This site on the DUF2442 domain-containing protein from Rubrivirga posed a problem of mixed chemistry. Phenylalanines, which favor greasy neighbors, lay close to acidic side chains, which are costly to bury without a polar partner. The binder, a 116-residue nanobody, had to accommodate both.

Target sequence: MALRTIVSARPAHEGVLHVRFASGEERLFDTRPFQRSDFFQRLADPGYFAQVRVEAGTVTWPEGHDFDPGTVFARGEEVGASAGRAR

Starting nanobody: EVQLVESGGGLVQAGGSLGLSCSASGLVSIILSMGWYRQAPGKQREFVARIKRDGRTFYADTVKGRFTISRDNAKNTVYLQMNSLKPEDTAVYYCSSLSSGFIEYWGQGTLVTVSS

The two are predicted to dock like this:
């Protein structure tokens, strides 16, 4: 199992991150299923969600919310021309 | 299950200092982070500070430079040192813990009153 290091992350749309890995792979990571927990409900605030940054290869928010890169990679949807891209 | 007990609340004059503590007991091996929230009368509960198992700390902008969170791993206790207190810091302060499975446990709260 290879370690997946995140090198950039930004909001793509409501509750979803666009994430790039050191490998060059890009994934869309939907945080909304996790927001059902009391802890992650904070991410439902768009202003707070937008404050995501990459820290130590993870996606991190100012109050200490984070997701490990393995979860982001495994749960993320590939970004690319082969996905049913809609405008 | 995790139980949290806060202590250290009280009345203090503006410009003063106060230390809070929160002892965790029960299934402490599953605790991922501990932190403090506060709720002033008529306001929503807000984040104050968090310390993670790996030692990283996080603070609300309104308390940075004045408050310090620390942990004594041997006692499963976190501390919040509050300096340069202002009347707007008046609130009930709640200790929280985040355990595996993203379950949060809460203390009963301790009242901090800062008088001018």
């Amino acid at each position: 199992m290879a370690l997946r290091t995140i090198v950039s992350a930004r909001p793509a749309h409501e509750g979803v991150l666009h994430v790039r890995f050191a490998s060059g792979e890009e994934r869309l990571f939907d945080t909304r299923p996790f927001q059902r927990s009391d802890f992650f409900q904070r991410l439902a605030d768009p202003g707070y969600f937008a404050q995501v940054r990459v820290e130590a290869g993870t996606v991190t928010w100012p109050e200490g919310h984070d997701f490990d890169p393995g979860t982001v990679f495994a749960r993320g949807e590939e970004v690319g021309a082969s996905a049913g891209r809609a405008r | 299950e995790v139980q949290l007990v806060e202590s250290g609340g009280g009345l203090v004059q503006a410009g003063g200092s106060l230390g809070l503590s929160c002892s965790a007991s029960g299934l402490v091996s599953i605790i991922l982070s501990m932190g403090w929230y506060r709720q002033a009368p008529g306001k929503q509960r807000e984040f104050v500070a968090r310390i993670k198992r790996d030692g990283r700390t996080f603070y609300a902008d309104t308390v940075k430079g004045r408050f310090t969170i620390s942990r004594d791993n041997a006692k499963n206790t976190v501390y919040l040192q509050m300096n340069s207190l202002k009347p707007e810091d008046t609130a009930v302060y709640y200790c929280s813990s985040l355990s595996s499975g993203f379950i949060e446990y809460w203390g009963q709260g301790t009242l901090v009153t800062v008088s001018s």

Numbering runs sequentially along each chain, with no antibody scheme. All structures and outcomes were computed rather than measured, with each mutation's effect inferred from a prediction of the interface.

At the start, the nanobody's CDR3 met the target's helical phenylalanines, with L98 and E104 on F39 and F102 on F40. In CDR2, R50 also lay against F39, while K52 and R56 formed salt bridges to the target's acidic strands. Binder F58 covered target T60, E63 and G64, and framework F47 touched that same E63. Each mutant was built on, and compared with, the best design up to that point, here called the working design.

The R50Y mutant was predicted to bind far less strongly than the starting nanobody. The arginine had rested on target F39, and with tyrosine in its place no reliable complex emerged. A ring might seem a natural partner for phenylalanine, but the result suggested that arginine's reach, flexibility or charge mattered here. The mutation was dropped.

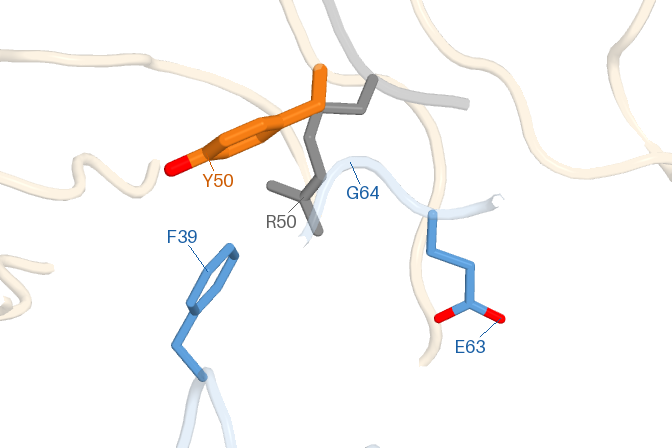
R50Y near target F39, E63 and G64, with the old side chain gray, the new one orange and target residues blue. Only one of the repeated predictions is pictured each time, with dashes for its possible hydrogen bonds; the text goes by what most predictions agree on, which may be fewer bonds.

Introducing R50K+E104L was predicted to weaken binding severely, and the pair was discarded. Both original side chains had touched target F39, and binder E104 had also hydrogen-bonded to its backbone. Lysine kept the charge but lacked arginine's flat guanidinium group, and leucine's side chain could not hydrogen-bond. With the placement uncertain, the two effects could not be separated.

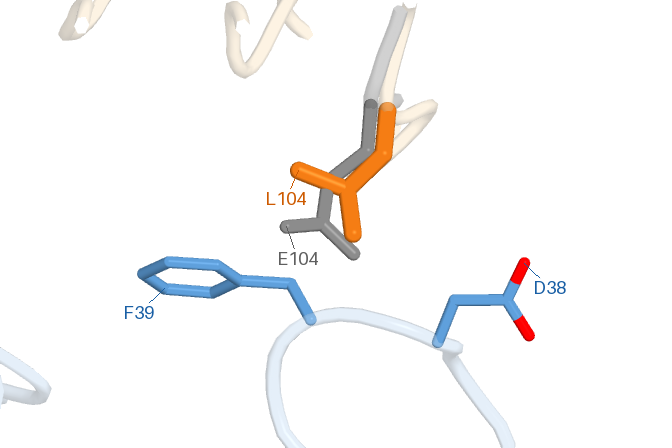
E104L beside target D38 and F39.

With F58V+F102L, the modelled hold on the target was looser. In CDR2, valine kept target E63 but no longer reached T60 or G64. In CDR3, leucine extended the contact from target F40 to F34 and F67, and binder K52 gained a hydrogen bond to target T60. The lost ring at 58 may have outweighed these gains, though neither mutation was tested alone. Neither was kept.

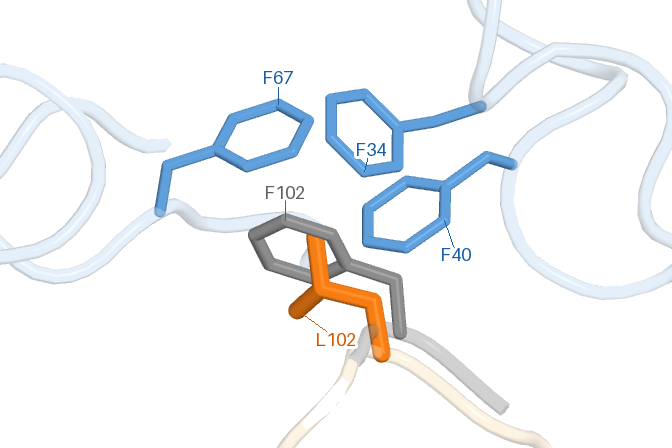
F102L with target F34, F40 and F67, the old binder laid onto the new pose.

The I30L+L98E mutant performed better in the prediction and became the working design. Position 30, in CDR1, made no lasting target contact with either residue. Glutamate at 98 packed on target F39 as leucine had, and binder R50 now also touched target G64. The new acid sat close to target D66, which would ordinarily be unfavorable. Nearby basic residues on the binder may have offset it, but the contacts did not clearly explain the gain.

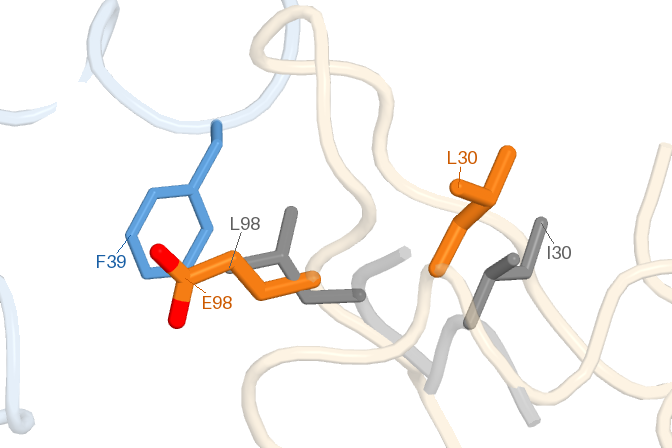
L98E and I30L, with target F39.

The E104D mutant showed better predicted binding and was carried forward. In the working design, this CDR3 glutamate had only packed against target D38 and F39. Aspartate, one carbon shorter, kept that packing and hydrogen-bonded to the backbone of both, while binder W106 gained a hydrogen bond to D38. The closer backbone fit apparently outweighed the nearness of D38's like charge, along with the loss of binder R50's contact with target G64 and binder R56's salt bridge to target E55.

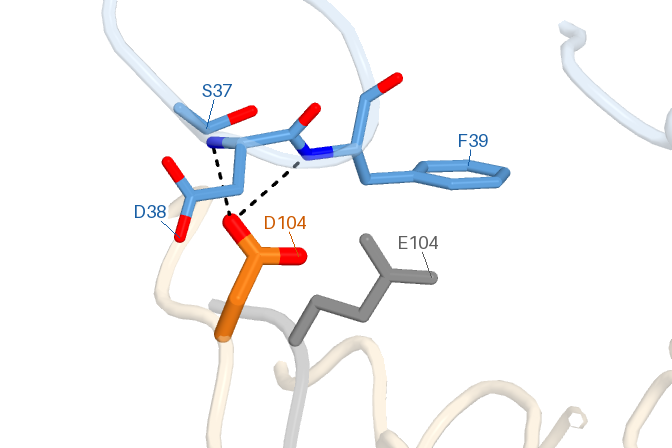
E104D beside target S37, D38 and F39.

For S99V+G101I, the expected binding was on par with the working design's, which stayed in place. Position 99 made no stable target contact before or after. Isoleucine at 101 settled against target F34, F40 and F67, where glycine had offered nothing. A hydrophobic side chain suited that aromatic cluster, yet the added packing brought no evident benefit.

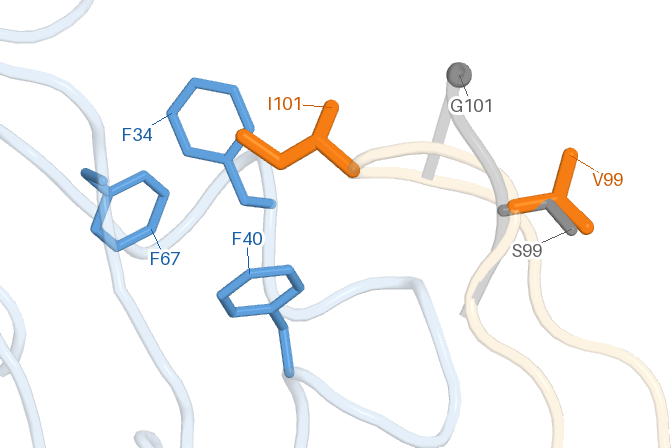
G101I and S99V with target F34, F40 and F67, the old binder laid onto the new pose.

The F58Y+F102I mutant was predicted to bind less strongly and was set aside. Tyrosine's hydroxyl reached target E55, but the ring left T60. Isoleucine at 102 only grazed target F34 and S37, where phenylalanine had packed on F34 and F40. Binder R50 gained a hydrogen bond to the backbone of target E63, and binder R56 recovered its bridge to E55. These polar gains seemed not to repay the lost packing.

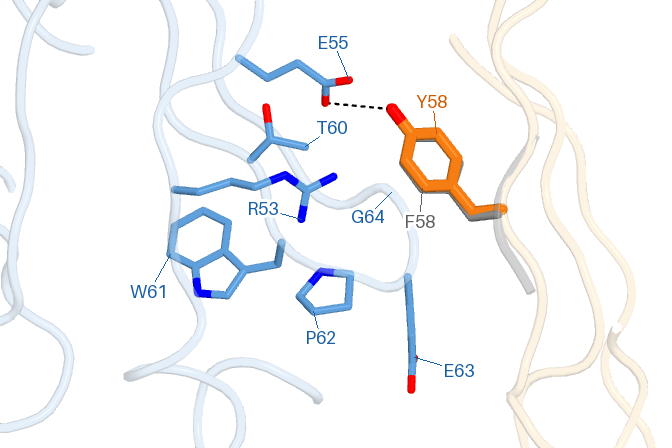
F58Y among target E55, T60, E63, G64 and their neighbors.

Introducing G101I alone was predicted to leave binding about the same, so it was not adopted. Like the glycine it replaced, this isoleucine made no persistent target contact. Since it had reached the aromatic cluster when paired with S99V, the neighboring valine may have helped to orient the loop.

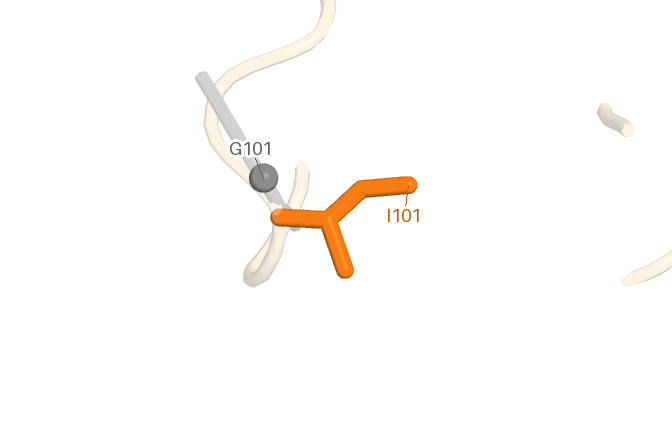
G101I, with no target residue close enough to be drawn.

With R50L+R56Y+F102V+D104G, the computed hold was far looser, and the set was rejected. It removed two arginines from CDR2, one lying on target F39 and the other paired with target D66. It also stripped CDR3 of the ring on target F34 and F40 and the carboxylate that gripped the backbone of D38 and F39. No dependable binding arrangement remained, and no single mutation could be blamed.

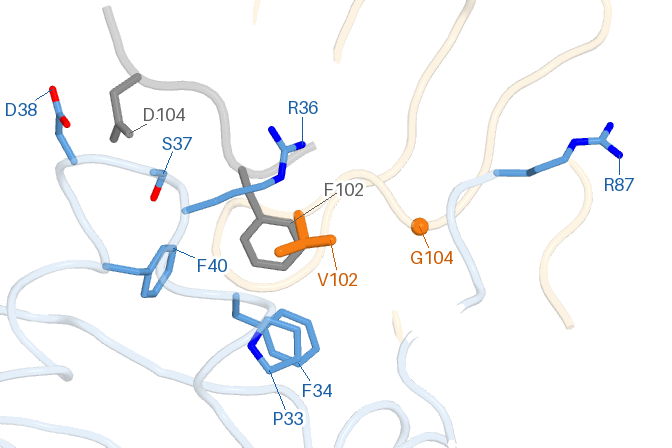
F102V and D104G near target F34, S37, D38 and F40.

The L32K+K52H+S99V+G101I mutant was predicted to outperform the working design and replaced it. Position 32 in CDR1 and position 99 in CDR3 had no steady hold on the target in either version. Isoleucine 101 again packed on target F34, F40 and F67. Histidine 52 kept lysine's hydrogen bond to the backbone of target G64 but gave up the salt bridge to D66, and binder W106 lost its hydrogen bond to target D38. Because S99V+G101I had been neutral, the gain probably depended on K52H, L32K or their interplay with that pair.

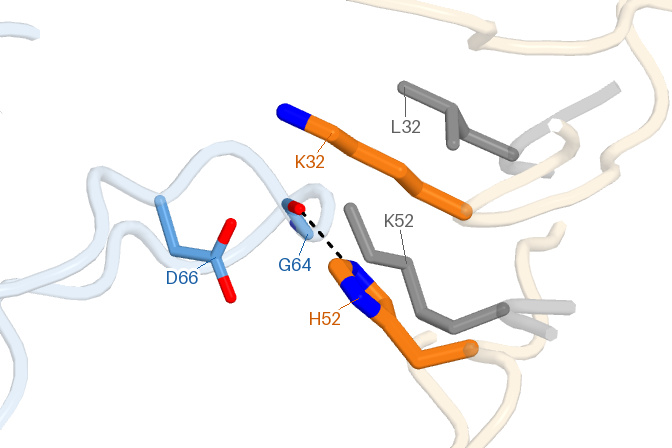
K52H and L32K, with target G64 and D66.

The H52K mutant showed poorer predicted binding, so histidine stayed. Lysine kept the backbone hydrogen bond to target G64 and restored the salt bridge to D66. This reversion isolated position 52 and showed that histidine was preferred in this design. Its compact ring may have made the backbone bond with less loss of freedom than a flexible lysine, whose salt bridge also had to compete with water.

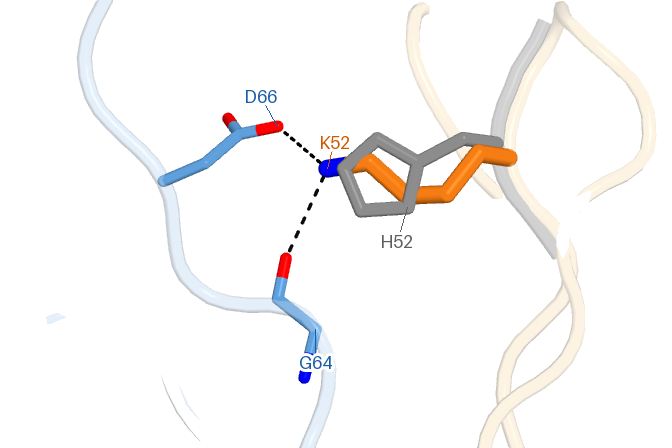
H52K beside target G64 and D66.

For H52K+T57I+I101P+D104Q, binding was expected to be weaker, and none of these mutations was retained. Lysine again bridged to target D66, while position 57 stayed clear of the target. Proline 101 kept target F34 and F40 and made a backbone hydrogen bond to S37, but lost F67. Glutamine 104 touched only target F39, without aspartate's backbone bonds. Those losses plausibly hurt, although H52K had been unfavorable by itself.

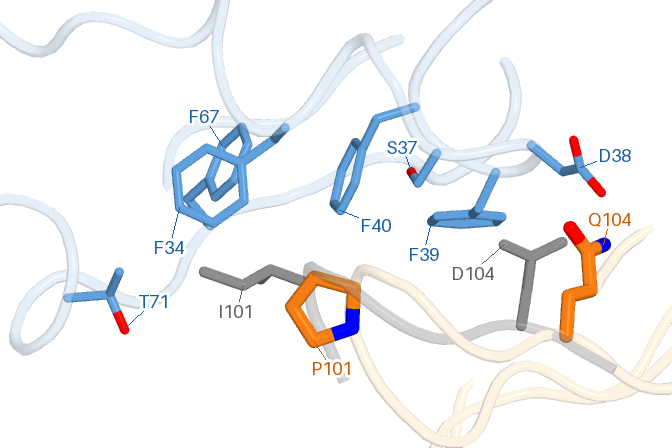
D104Q and I101P near target F34, S37, D38, F39, F40 and F67.

The R50K+R56F+I101Y+D104A mutant was predicted to bind far less strongly and was abandoned. The nanobody shifted on the target. Lysine 50 left target F39 to bond with the G64 backbone and D66. Phenylalanine 56 traded the working design's salt bridges to target E55 and D66 for contact with target A56. Tyrosine 101 stayed on the aromatic cluster, added target T71 and hydrogen-bonded to D68, but alanine 104 lost its grip and binder E98 also left F39. The new contacts apparently could not replace the anchoring around F39.

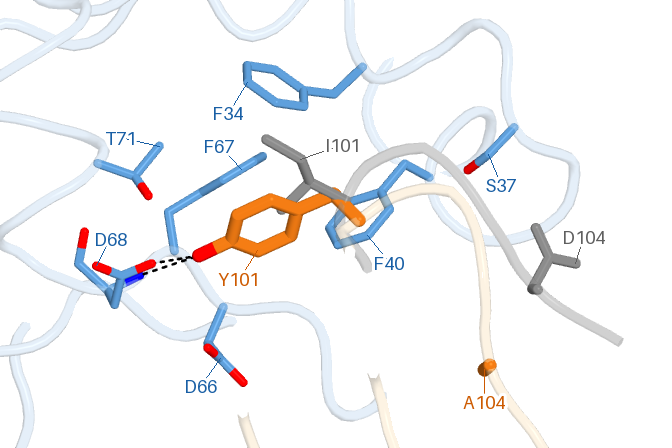
I101Y and D104A near target F34, F40, F67, D68 and T71.

Introducing F58T+I101V was predicted to weaken binding sharply, and the working design stood. Both mutations shrank a packing side chain, one over target T60, E63 and G64 and the other against F34, F40 and F67. No convincing complex was obtained. Since earlier designs had docked with glycine at 101, the lost ring at 58 was the likelier cause, though this was not isolated.

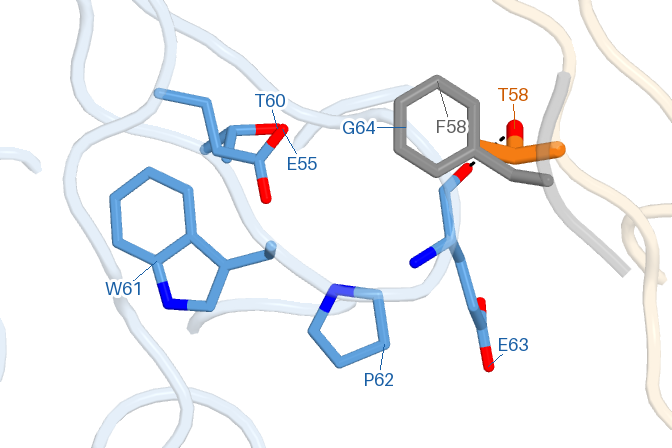
F58T near target T60, E63 and G64.

With H52S+F58Y+S100T+F102L, the modelled hold was much looser, so the set was dropped. Tyrosine 58 kept phenylalanine's contacts with target T60, E63 and G64, leucine 102 stayed on F34, and position 100 remained off the target. The clearest difference was that serine 52 lost the hydrogen bond to the target's G64 backbone, perhaps because it was too short. That alone did not obviously explain so large a decline.

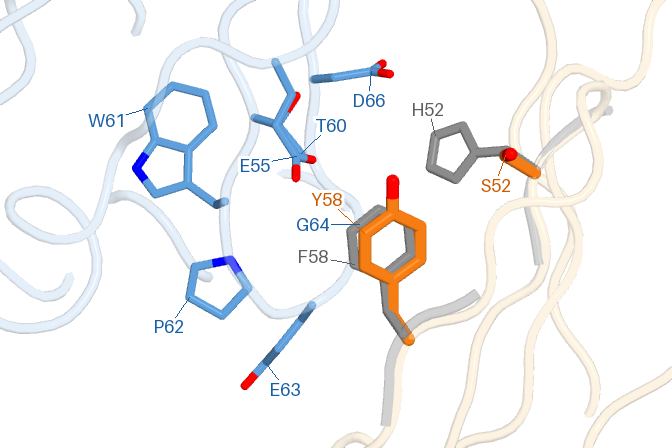
F58Y and H52S near target T60, E63, G64 and D66.

The R50D mutant performed far worse in the prediction and was not kept. Arginine had spanned target F39 and G64, whereas aspartate yielded no trustworthy placement. It would have put a short, negative side chain near an already acidic surface. Together with the tyrosine and lysine mutants, this suggested a need for arginine's particular combination of shape and charge.

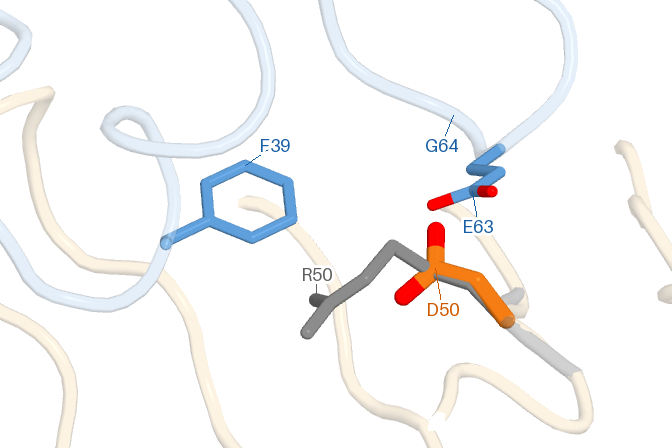
R50D near target F39, E63 and G64, the mutant laid onto the earlier design's pose.

The H52K+E98H mutant showed poorer predicted binding, leaving the working design unchanged. Histidine 98 kept the packing on target F39 and removed the like charge near D66. Lysine 52 regained its bridge to D66, but binder R56 lost its own, and binder D104 lost its bond to the target's D38 backbone. Small gains at target S37 and E63 did not compensate. With H52K already unfavorable, the effect of E98H remained unresolved.

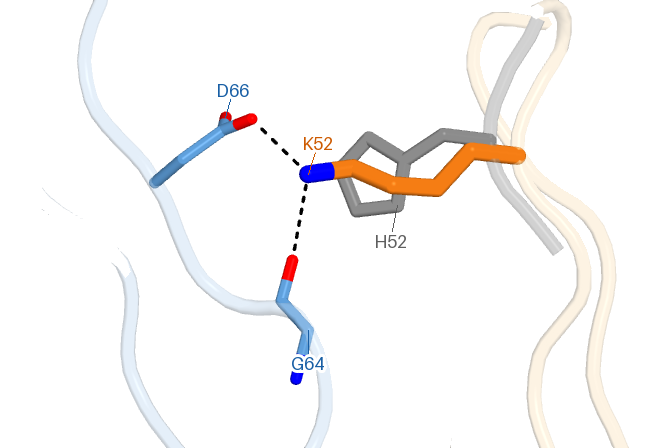
H52K with target G64 and D66.

The best design overall therefore carried I30L+L32K+K52H+L98E+S99V+G101I+E104D. It had a confidently modelled interface and was predicted to bind far better than the starting nanobody.

Final nanobody: EVQLVESGGGLVQAGGSLGLSCSASGLVSLIKSMGWYRQAPGKQREFVARIHRDGRTFYADTVKGRFTISRDNAKNTVYLQMNSLKPEDTAVYYCSSEVSIFIDYWGQGTLVTVSS

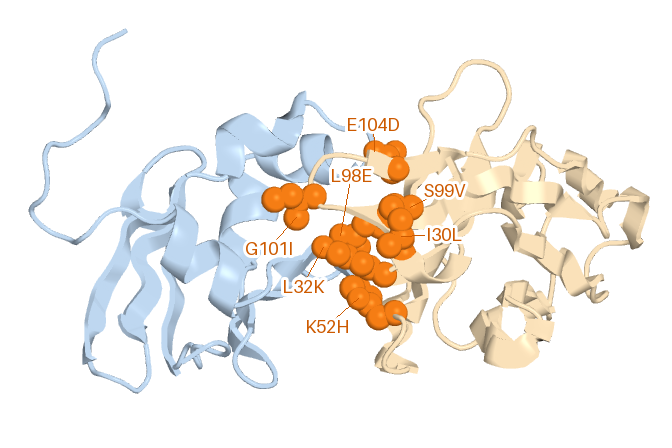
The whole final complex, with the target pale blue, the binder pale orange and side chains that differ from the start as orange spheres.

The predictions favored a binder that held target F39 and the backbone around D38, F39 and G64. The best-supported choices, each tested by a single mutation, were arginine at binder position 50 to lie against F39, histidine at 52 to bond with G64, and a short aspartate at 104 to bond with the D38 and F39 backbone.

Combined mutants gave more tentative support to phenylalanine at 58 over target T60, E63 and G64, phenylalanine at 102 against target F34, and arginine at 56 for target E55 and D66. Glutamate at 98 was compatible with packing on F39. Isoleucine at 101, accompanied by valine at 99, reached target F34, F40 and F67, but that pair brought no predicted gain by itself.

The predictions argued against replacing binder R50, shrinking the side chain at 58 or giving up the backbone bonds at 104. They also discouraged designing by charge alone: on this acidic surface, an added salt bridge could accompany weaker predicted binding, while a well-fitted carboxylate was favored even beside another acid.